The target was YbeY from Pseudomonadota, an endoribonuclease involved in ribosomal RNA maturation. Its site comprised a surface of β-strands, the adjoining loops and a helical tyrosine, faced by the second and third helices of a 69-residue minibinder.

Target: MLCMIVYDIEIKSKKWVAEKNIEHFIELVLNKIIAQTLLKKYLKKTNLLQINISLLSDQQIKKINQKYRKKNKATNVLSFANLDEKEINLLGLEKVINNLSNLILGEIVLGYETIKKEAKQANKNFNDHLTHMLVHAVLHLLGYDHEQDDMAEIMEKFEIKILKKFDIANPYLLIDKLN

Starting binder: GEYAVLNDLARGDRKARLRAYRVLRDELGPREAARIVQLYDRFRANPDRYGFDPERPAFTIDQLRRLLR

Modelled complex:
Amino acid sequence: MLCMIVYDIEIKSKKWVAEKNIEHFIELVLNKIIAQTLLKKYLKKTNLLQINISLLSDQQIKKINQKYRKKNKATNVLSFANLDEKEINLLGLEKVINNLSNLILGEIVLGYETIKKEAKQANKNFNDHLTHMLVHAVLHLLGYDHEQDDMAEIMEKFEIKILKKFDIANPYLLIDKLN
Amino acid sequence: GEYAVLNDLARGDRKARLRAYRVLRDELGPREAARIVQLYDRFRANPDRYGFDPERPAFTIDQLRRLLR
């Protein structure tokens, strides 16, 4: 029996309707991201894998950012991991995932105007920038961390590797870091 | 309110399960909502271990929180 993958995509802001076939695009991107992570091994089980995605306006994500991060600002993406960080650190990600028959990985919250503005300012295609945000978010749901410089390098290297599968250029080029 | 959401989880119907997550997320936050939904998945898989009867939900939110600690 094959693993069922569920992407629960909730469009909370009609601004996202401006992006053609956005739900299908997100599903295709997530399928490809999952195939590049340890979750690929999990998909060989008769299990359920679920990711929840909320498509918000900047005003809506600002409220969530304030409530859960105490930052009264809009942002591009917020990730709410279900996996226990203490268990990942103690047992390793593979062991934690293998103990779960049905896995809800967590929730990804996306702020439309910030993502669109960032793509425009960087001369990036909106879909490419959104793909980067989704890669970043999934790695956070898997327990990768960018709060410390050494952990951020590990996470960035993995993001670059995954983005290469989408033919998306390295977003962390040295010139960008100096600015 | 809470009984209806927990009854939906007890049945395990896929559509009702997704709606229950959204209700719990909005009340309790996304992490706790996910853990409660997964806990009910375990109840249905091993009902005798948890004293779970899918036709008669037995748990309050506080009881669920104790099981998750």

All structures and effects on binding were computational predictions, not measurements. Each design altered the binder in the working design, the best found up to that point.

## Design 1: Arg22 and Arg35

The Arg22→Leu/Arg35→Phe variant was predicted to associate with YbeY far less readily than the starting design. Arg22 had formed salt bridges with target Asp8 and Glu10, whereas Arg35 only grazed target Asn82. No reliable complex emerged. Lost charge pairing was a plausible cause, although neither substitution was tested alone.

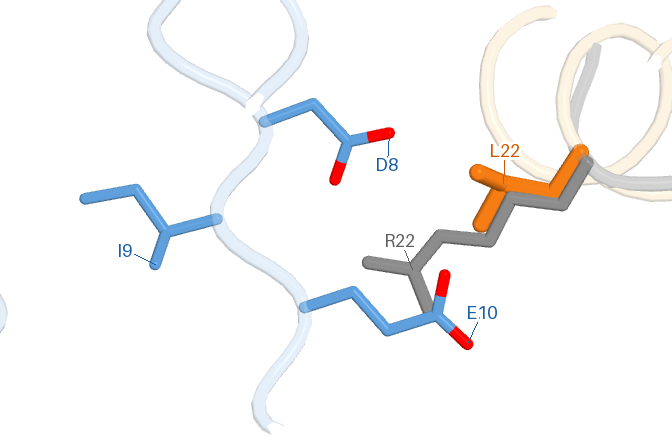
Arg22→Leu overlaid on the earlier pose near target Asp8 and Glu10, with the old side chain gray, the new one orange and target residues blue. The close-ups each come from a single predicted structure, whose polar contacts are dashed; some don't hold up in repeat predictions, and the text doesn't count them.

## Design 2: Tyr21

For Tyr21→Thr, predicted binding was far lower. The tyrosine had rested against target Asn52 and hydrogen-bonded to Glu107. The variant could not be placed with confidence; threonine was presumably too short to do both jobs.

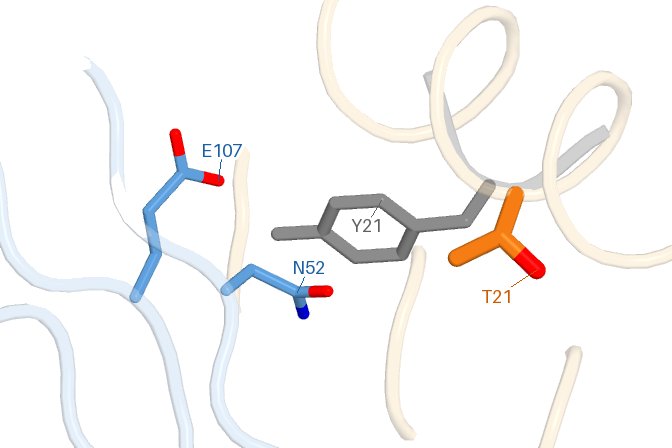
Tyr21→Thr overlaid on the earlier pose near target Asn52 and Glu107.

## Design 3: Tyr21 and Arg31

Computed affinity following Tyr21→His/Arg31→Met turned out much lower, and the binding mode was uncertain. Arg31 had merely brushed the target from Ala81 to Asp84. Histidine retained a ring but lacked tyrosine's reach, making it the likelier, though unproven, cause.

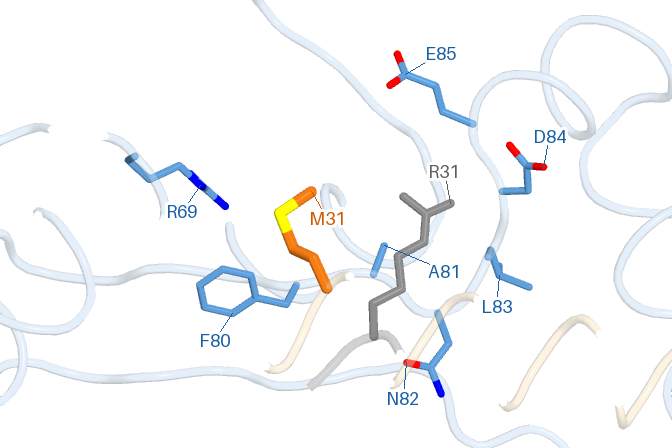
Arg31→Met beside target Ala81, Asn82, Leu83 and Asp84.

## Design 4: Leu18 and Ala34

The Leu18→Trp/Ala34→Pro variant, set against the working design, was a far weaker predicted binder. Leu18 had lain against target Asp8, and Ala34 against target Asn82 and Ile104. No dependable pose was found. Tryptophan may have crowded the interface, or proline may have distorted the third helix.

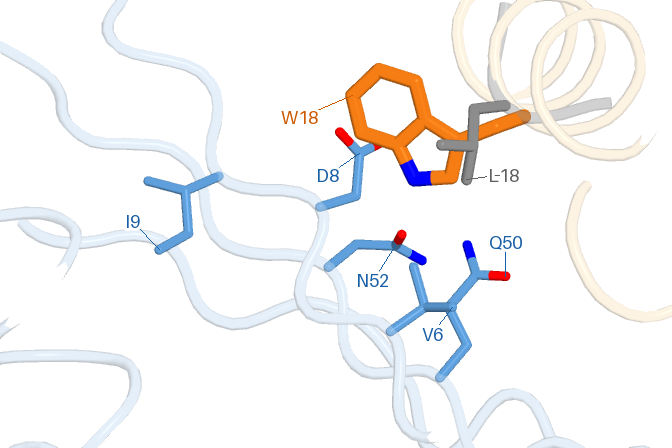
Leu18→Trp overlaid on the earlier pose near target Val6, Asp8 and Gln50.

## Design 5: Asp41

Asp41→Leu appeared favorable to predicted binding and entered the working design. Aspartate had touched and hydrogen-bonded to target Asn102. Leucine gave up the bond but contacted both Asn102 and Ile104, while binder Gln38 lost its packing against Ile104. A nonpolar side chain probably suited the neighborhood of that isoleucine better than a carboxylate, which is costly to strip of water.

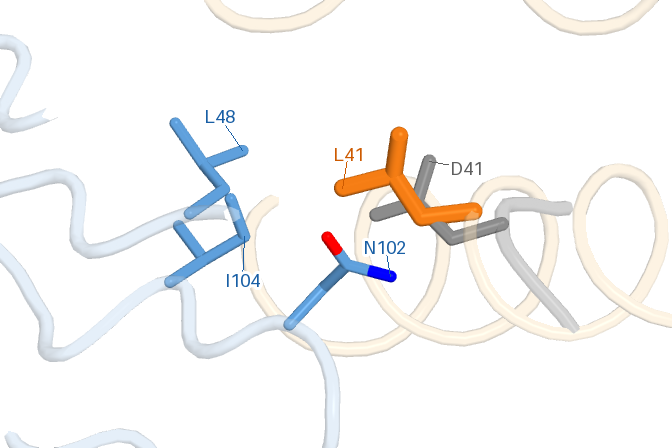
Asp41→Leu beside target Leu48, Asn102 and Ile104.

## Design 6: Leu18 and Pro30

The Leu18→Val/Pro30→Leu variant was dropped, being predicted to bind far worse. Leu18 had met target Asp8, and Pro30 had nestled against target Tyr68 and Phe80. Proline suits both aromatic neighbors and the start of a helix, so its loss may have mattered, but the unresolved pose and paired substitutions left this open.

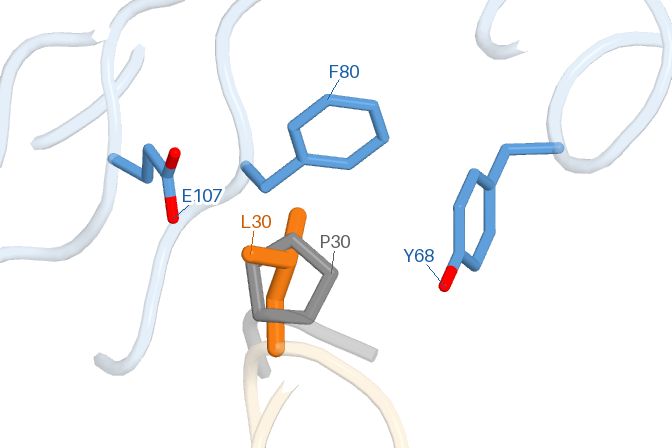
Pro30→Leu beside target Tyr68, Phe80 and Glu107.

## Design 7: Arg14 and Glu55

The Arg14→Asn/Glu55→Ala variant was expected to associate more readily than the working design, and replaced it. Arg14 had leaned on target Val6, whereas asparagine only skimmed Met4 and Val6. Binder loop position 55 made no lasting contact in either form. Elsewhere, binder Leu18 gained contact with target Gln50, and binder Gln38 regained its packing against Ile104. The helices may have settled more closely, but neither substitution could be credited alone.

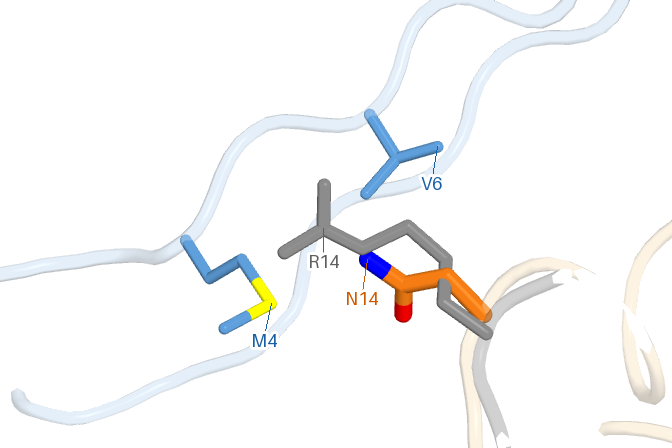
Arg14→Asn beside target Met4 and Val6.

## Design 8: Asn14

For Asn14→Phe, modelled binding was far lower. Unlike the lightly touching asparagine, the ring pressed against target Val6 and Leu48, and new hydrogen bonds appeared elsewhere. However, binder Leu18 lost contact with target Val6 and Gln50, and binder Ala34 with target Ile104. The rigid ring may have bought local packing by shifting the wider interface.

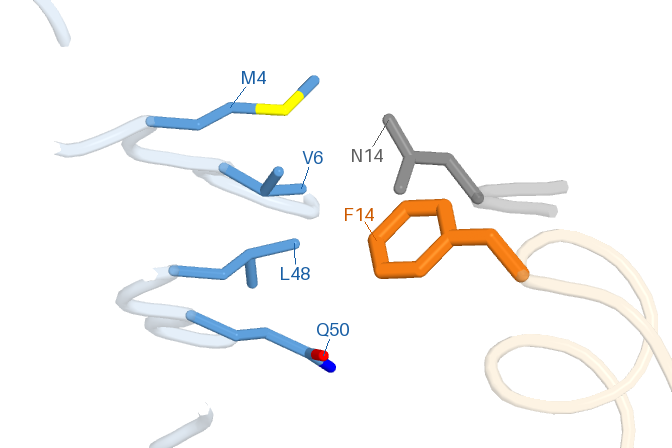
Asn14→Phe beside target Met4, Val6 and Leu48.

## Design 9: Asn14 and Ala34

Predicted affinity following Asn14→Ser/Ala34→Ile turned out far lower, with no trustworthy complex. Asn14 had contributed little direct contact, while Ala34 had sat against target Asn82 and Ile104. Isoleucine, branched close to the backbone, may have fitted poorly there, although an effect of serine could not be excluded.

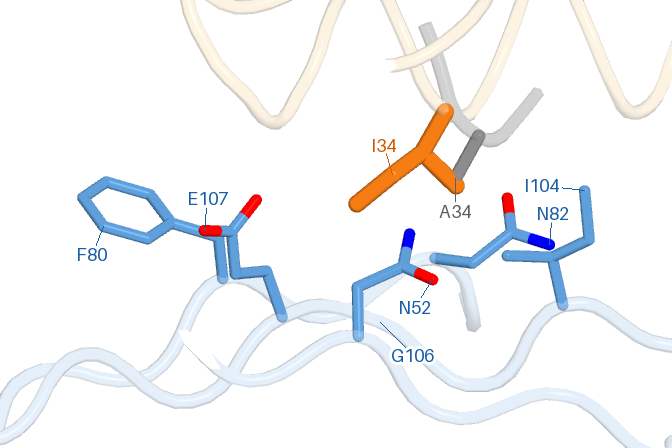
Ala34→Ile beside target Phe80, Asn82 and Ile104.

## Design 10: Leu18 and Leu68

The Leu18→Ile/Leu68→Val variant was a stronger computed binder than the working design and took its place. Leu18 had touched target Val6, Asp8 and Gln50; isoleucine kept only Asp8. Binder position 68, in the fourth helix, had no steady contact before or after. The contacts did not explain the gain, which could have come from either substitution.

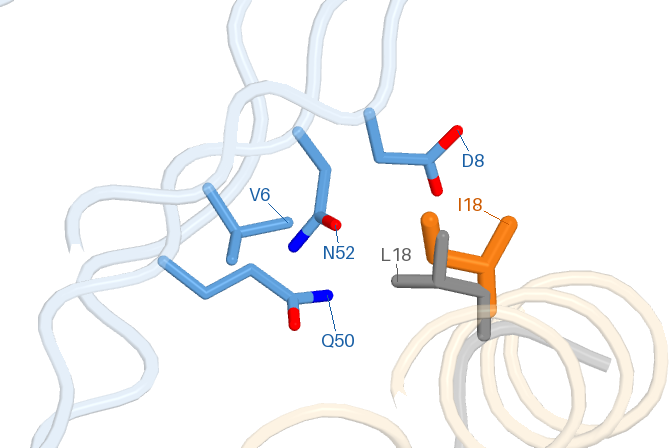
Leu18→Ile beside target Val6, Asp8 and Gln50.

## Design 11: Arg25 and Asp26

Arg25→Lys/Asp26→Arg seemed unfavorable to predicted binding. Lysine preserved arginine's salt bridges with target Glu10 and Glu107 and its hydrogen bond to Ser54. Asp26, however, had paired with target Lys12, and Arg26 found no stable partner. The charge reversal was the more evident liability, though it was not isolated.

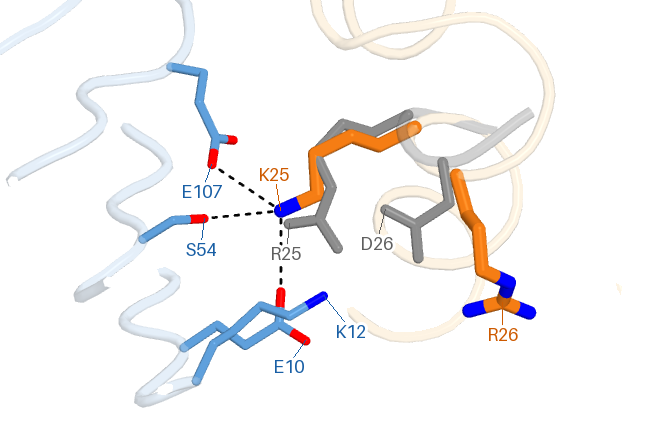
Arg25→Lys/Asp26→Arg beside target Glu10, Lys12, Ser54 and Glu107.

## Design 12: Tyr21

The Tyr21→Gln variant was set aside, with weaker predicted binding. Glutamine hydrogen-bonded to target Gln50 and Asn52 but surrendered tyrosine's packing against Asn52 and Glu107 and its bond to Glu107. Binder Arg17 and Ala34 also lost contact with target Leu48 and Ile104, respectively. New polar contacts apparently could not replace a broad ring tipped with a hydroxyl.

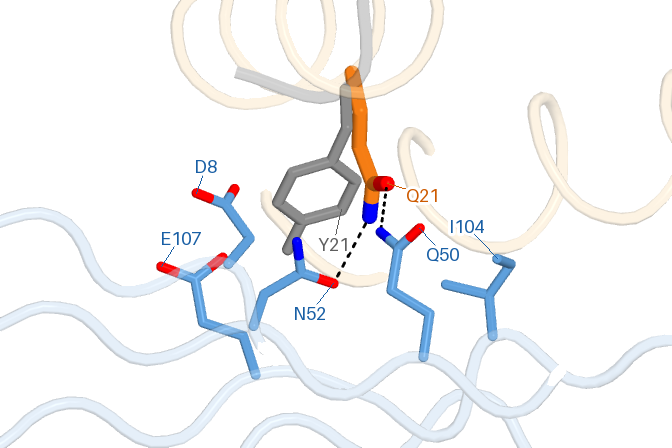
Tyr21→Gln beside target Gln50, Asn52 and Glu107.

## Design 13: Arg25

The Arg25→Phe variant was computed to associate far less readily than the working design, and its position on the target was uncertain. Arginine had bridged target Glu10 and Glu107 and bonded to Ser54. Phenylalanine could do neither, suggesting that these polar interactions outweighed any repulsion between Arg25 and nearby target Lys12.

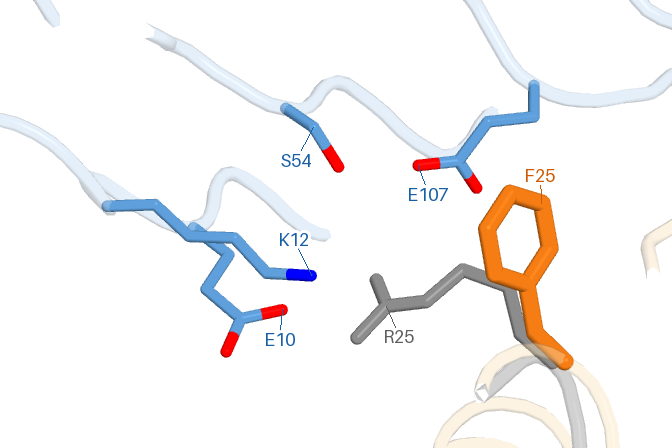
Arg25→Phe beside target Glu10, Lys12, Ser54 and Glu107.

## Design 14: Arg22 and Arg35

For Arg22→Asn/Arg35→Ser, expected binding was much lower, without a credible pose. Short, neutral side chains replaced Arg22, which had paired with target Asp8 and Glu10, and Arg35, which by then hydrogen-bonded to the backbone of target Asn82. Polarity alone seemed insufficient, but as in design 1, the arginines' contributions were inseparable.

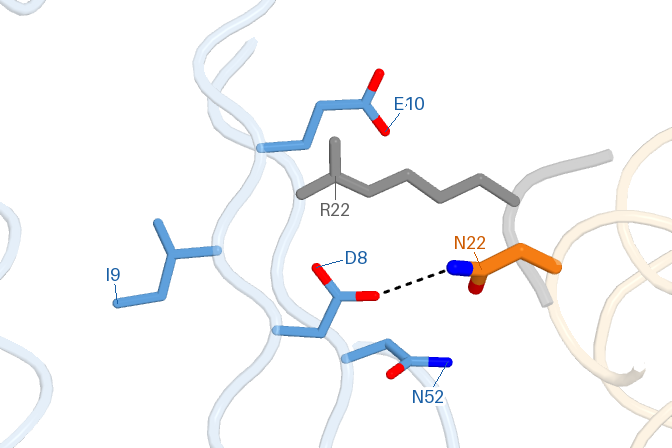
Arg22→Asn beside target Asp8, Glu10 and Asn52.

## Design 15: Arg25 and Leu28

Modelled affinity following Arg25→Asn/Leu28→Phe turned out far lower, and no firm binding mode emerged. Leu28 had only grazed target Tyr68. Asparagine lacked the charge and length with which Arg25 had engaged target Glu10 and Glu107, a likely explanation in light of design 13, though Phe28 may have contributed.

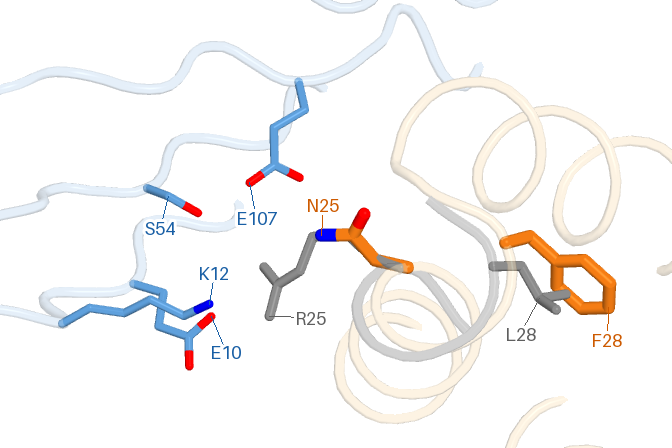
Arg25→Asn/Leu28→Phe overlaid on the earlier pose near target Glu10, Ser54 and Glu107.

## Design 16: Pro30 and Val37

The Pro30→Asn/Val37→Leu variant, compared with the working design, was a much weaker predicted binder and could not be reliably placed. Pro30 had fitted against target Tyr68, Phe80 and Glu107, and Val37 against target Ile104. Either the loss of proline's compact ring or the added bulk at 37 could have spoiled the fit.

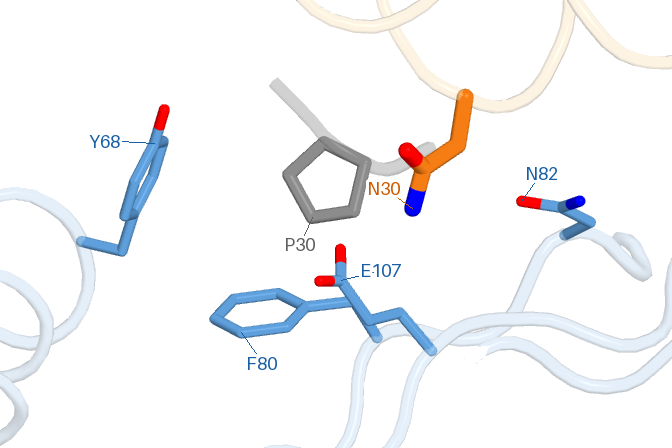
Pro30→Asn beside target Tyr68, Phe80 and Glu107.

## Design 17: Ala34

Ala34→Leu seemed largely inconsequential for predicted binding and was not retained. Leucine kept alanine's contacts with target Asn82 and Ile104 and added Phe80 and Gly106. Binder Gln38 gained a hydrogen bond to the backbone of target Asn102, while binder Arg35 lost its bond to that of Asn82. Gains and losses may have cancelled, but the position evidently had room for a larger side chain.

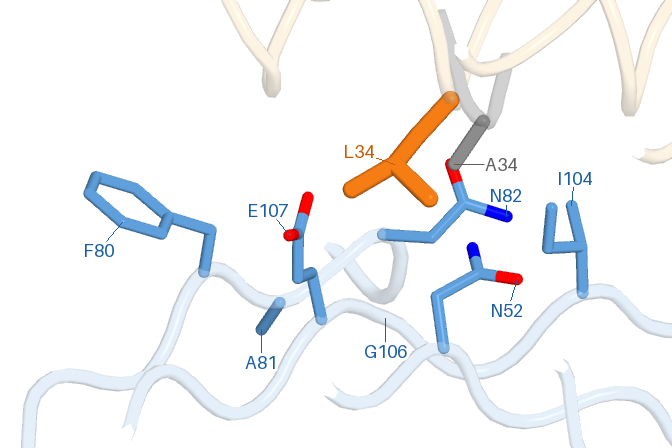
Ala34→Leu beside target Phe80, Asn82, Ile104 and Gly106.

## What the predictions favored

Design 10 was best overall, with a confidently modelled interface and far better predicted binding than the start. It carried Arg14→Asn/Leu18→Ile/Asp41→Leu/Glu55→Ala/Leu68→Val.

Final binder: GEYAVLNDLARGDNKARIRAYRVLRDELGPREAARIVQLYLRFRANPDRYGFDPARPAFTIDQLRRLVR

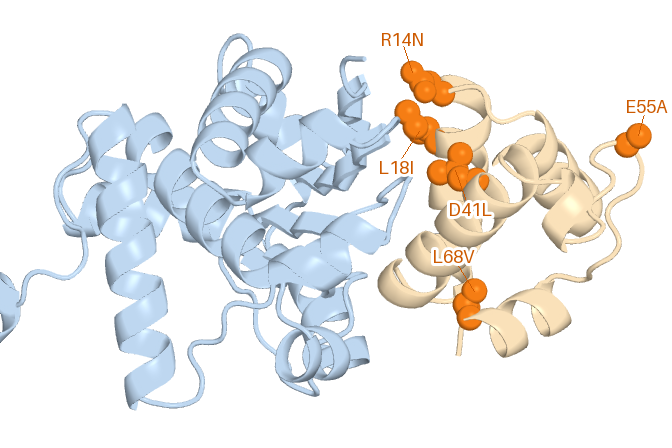
The final complex, with the target pale blue, the binder pale orange and side chains differing from the start as orange spheres.

On the binder's second helix, the predictions favored long, positive side chains at 22 and 25, facing the target's acidic Asp8, Glu10 and Glu107, and tyrosine at 21 against Asn52 and Glu107. An acid at 26 complemented target Lys12, while Arg17 bonded to target Gln50. The support was firmest for Tyr21 and Arg25, each of which was substituted alone.

On the third helix, they favored mostly nonpolar fit: Pro30 against target Tyr68 and Phe80, alanine or leucine at 34, Val37 against target Ile104, and leucine at 41 against target Leu48, Asn102 and Ile104. Binder Arg35 and Gln38 supplied hydrogen bonds to the target's Asn82 and, for Gln38, the Ile104 backbone.

The predictions argued against neutralizing the charged cluster, replacing Tyr21 with smaller polar residues or placing phenylalanine at 14 and, less certainly, against disturbing Pro30 or putting proline or isoleucine at 34. Extra local contacts were no guarantee of better predicted binding.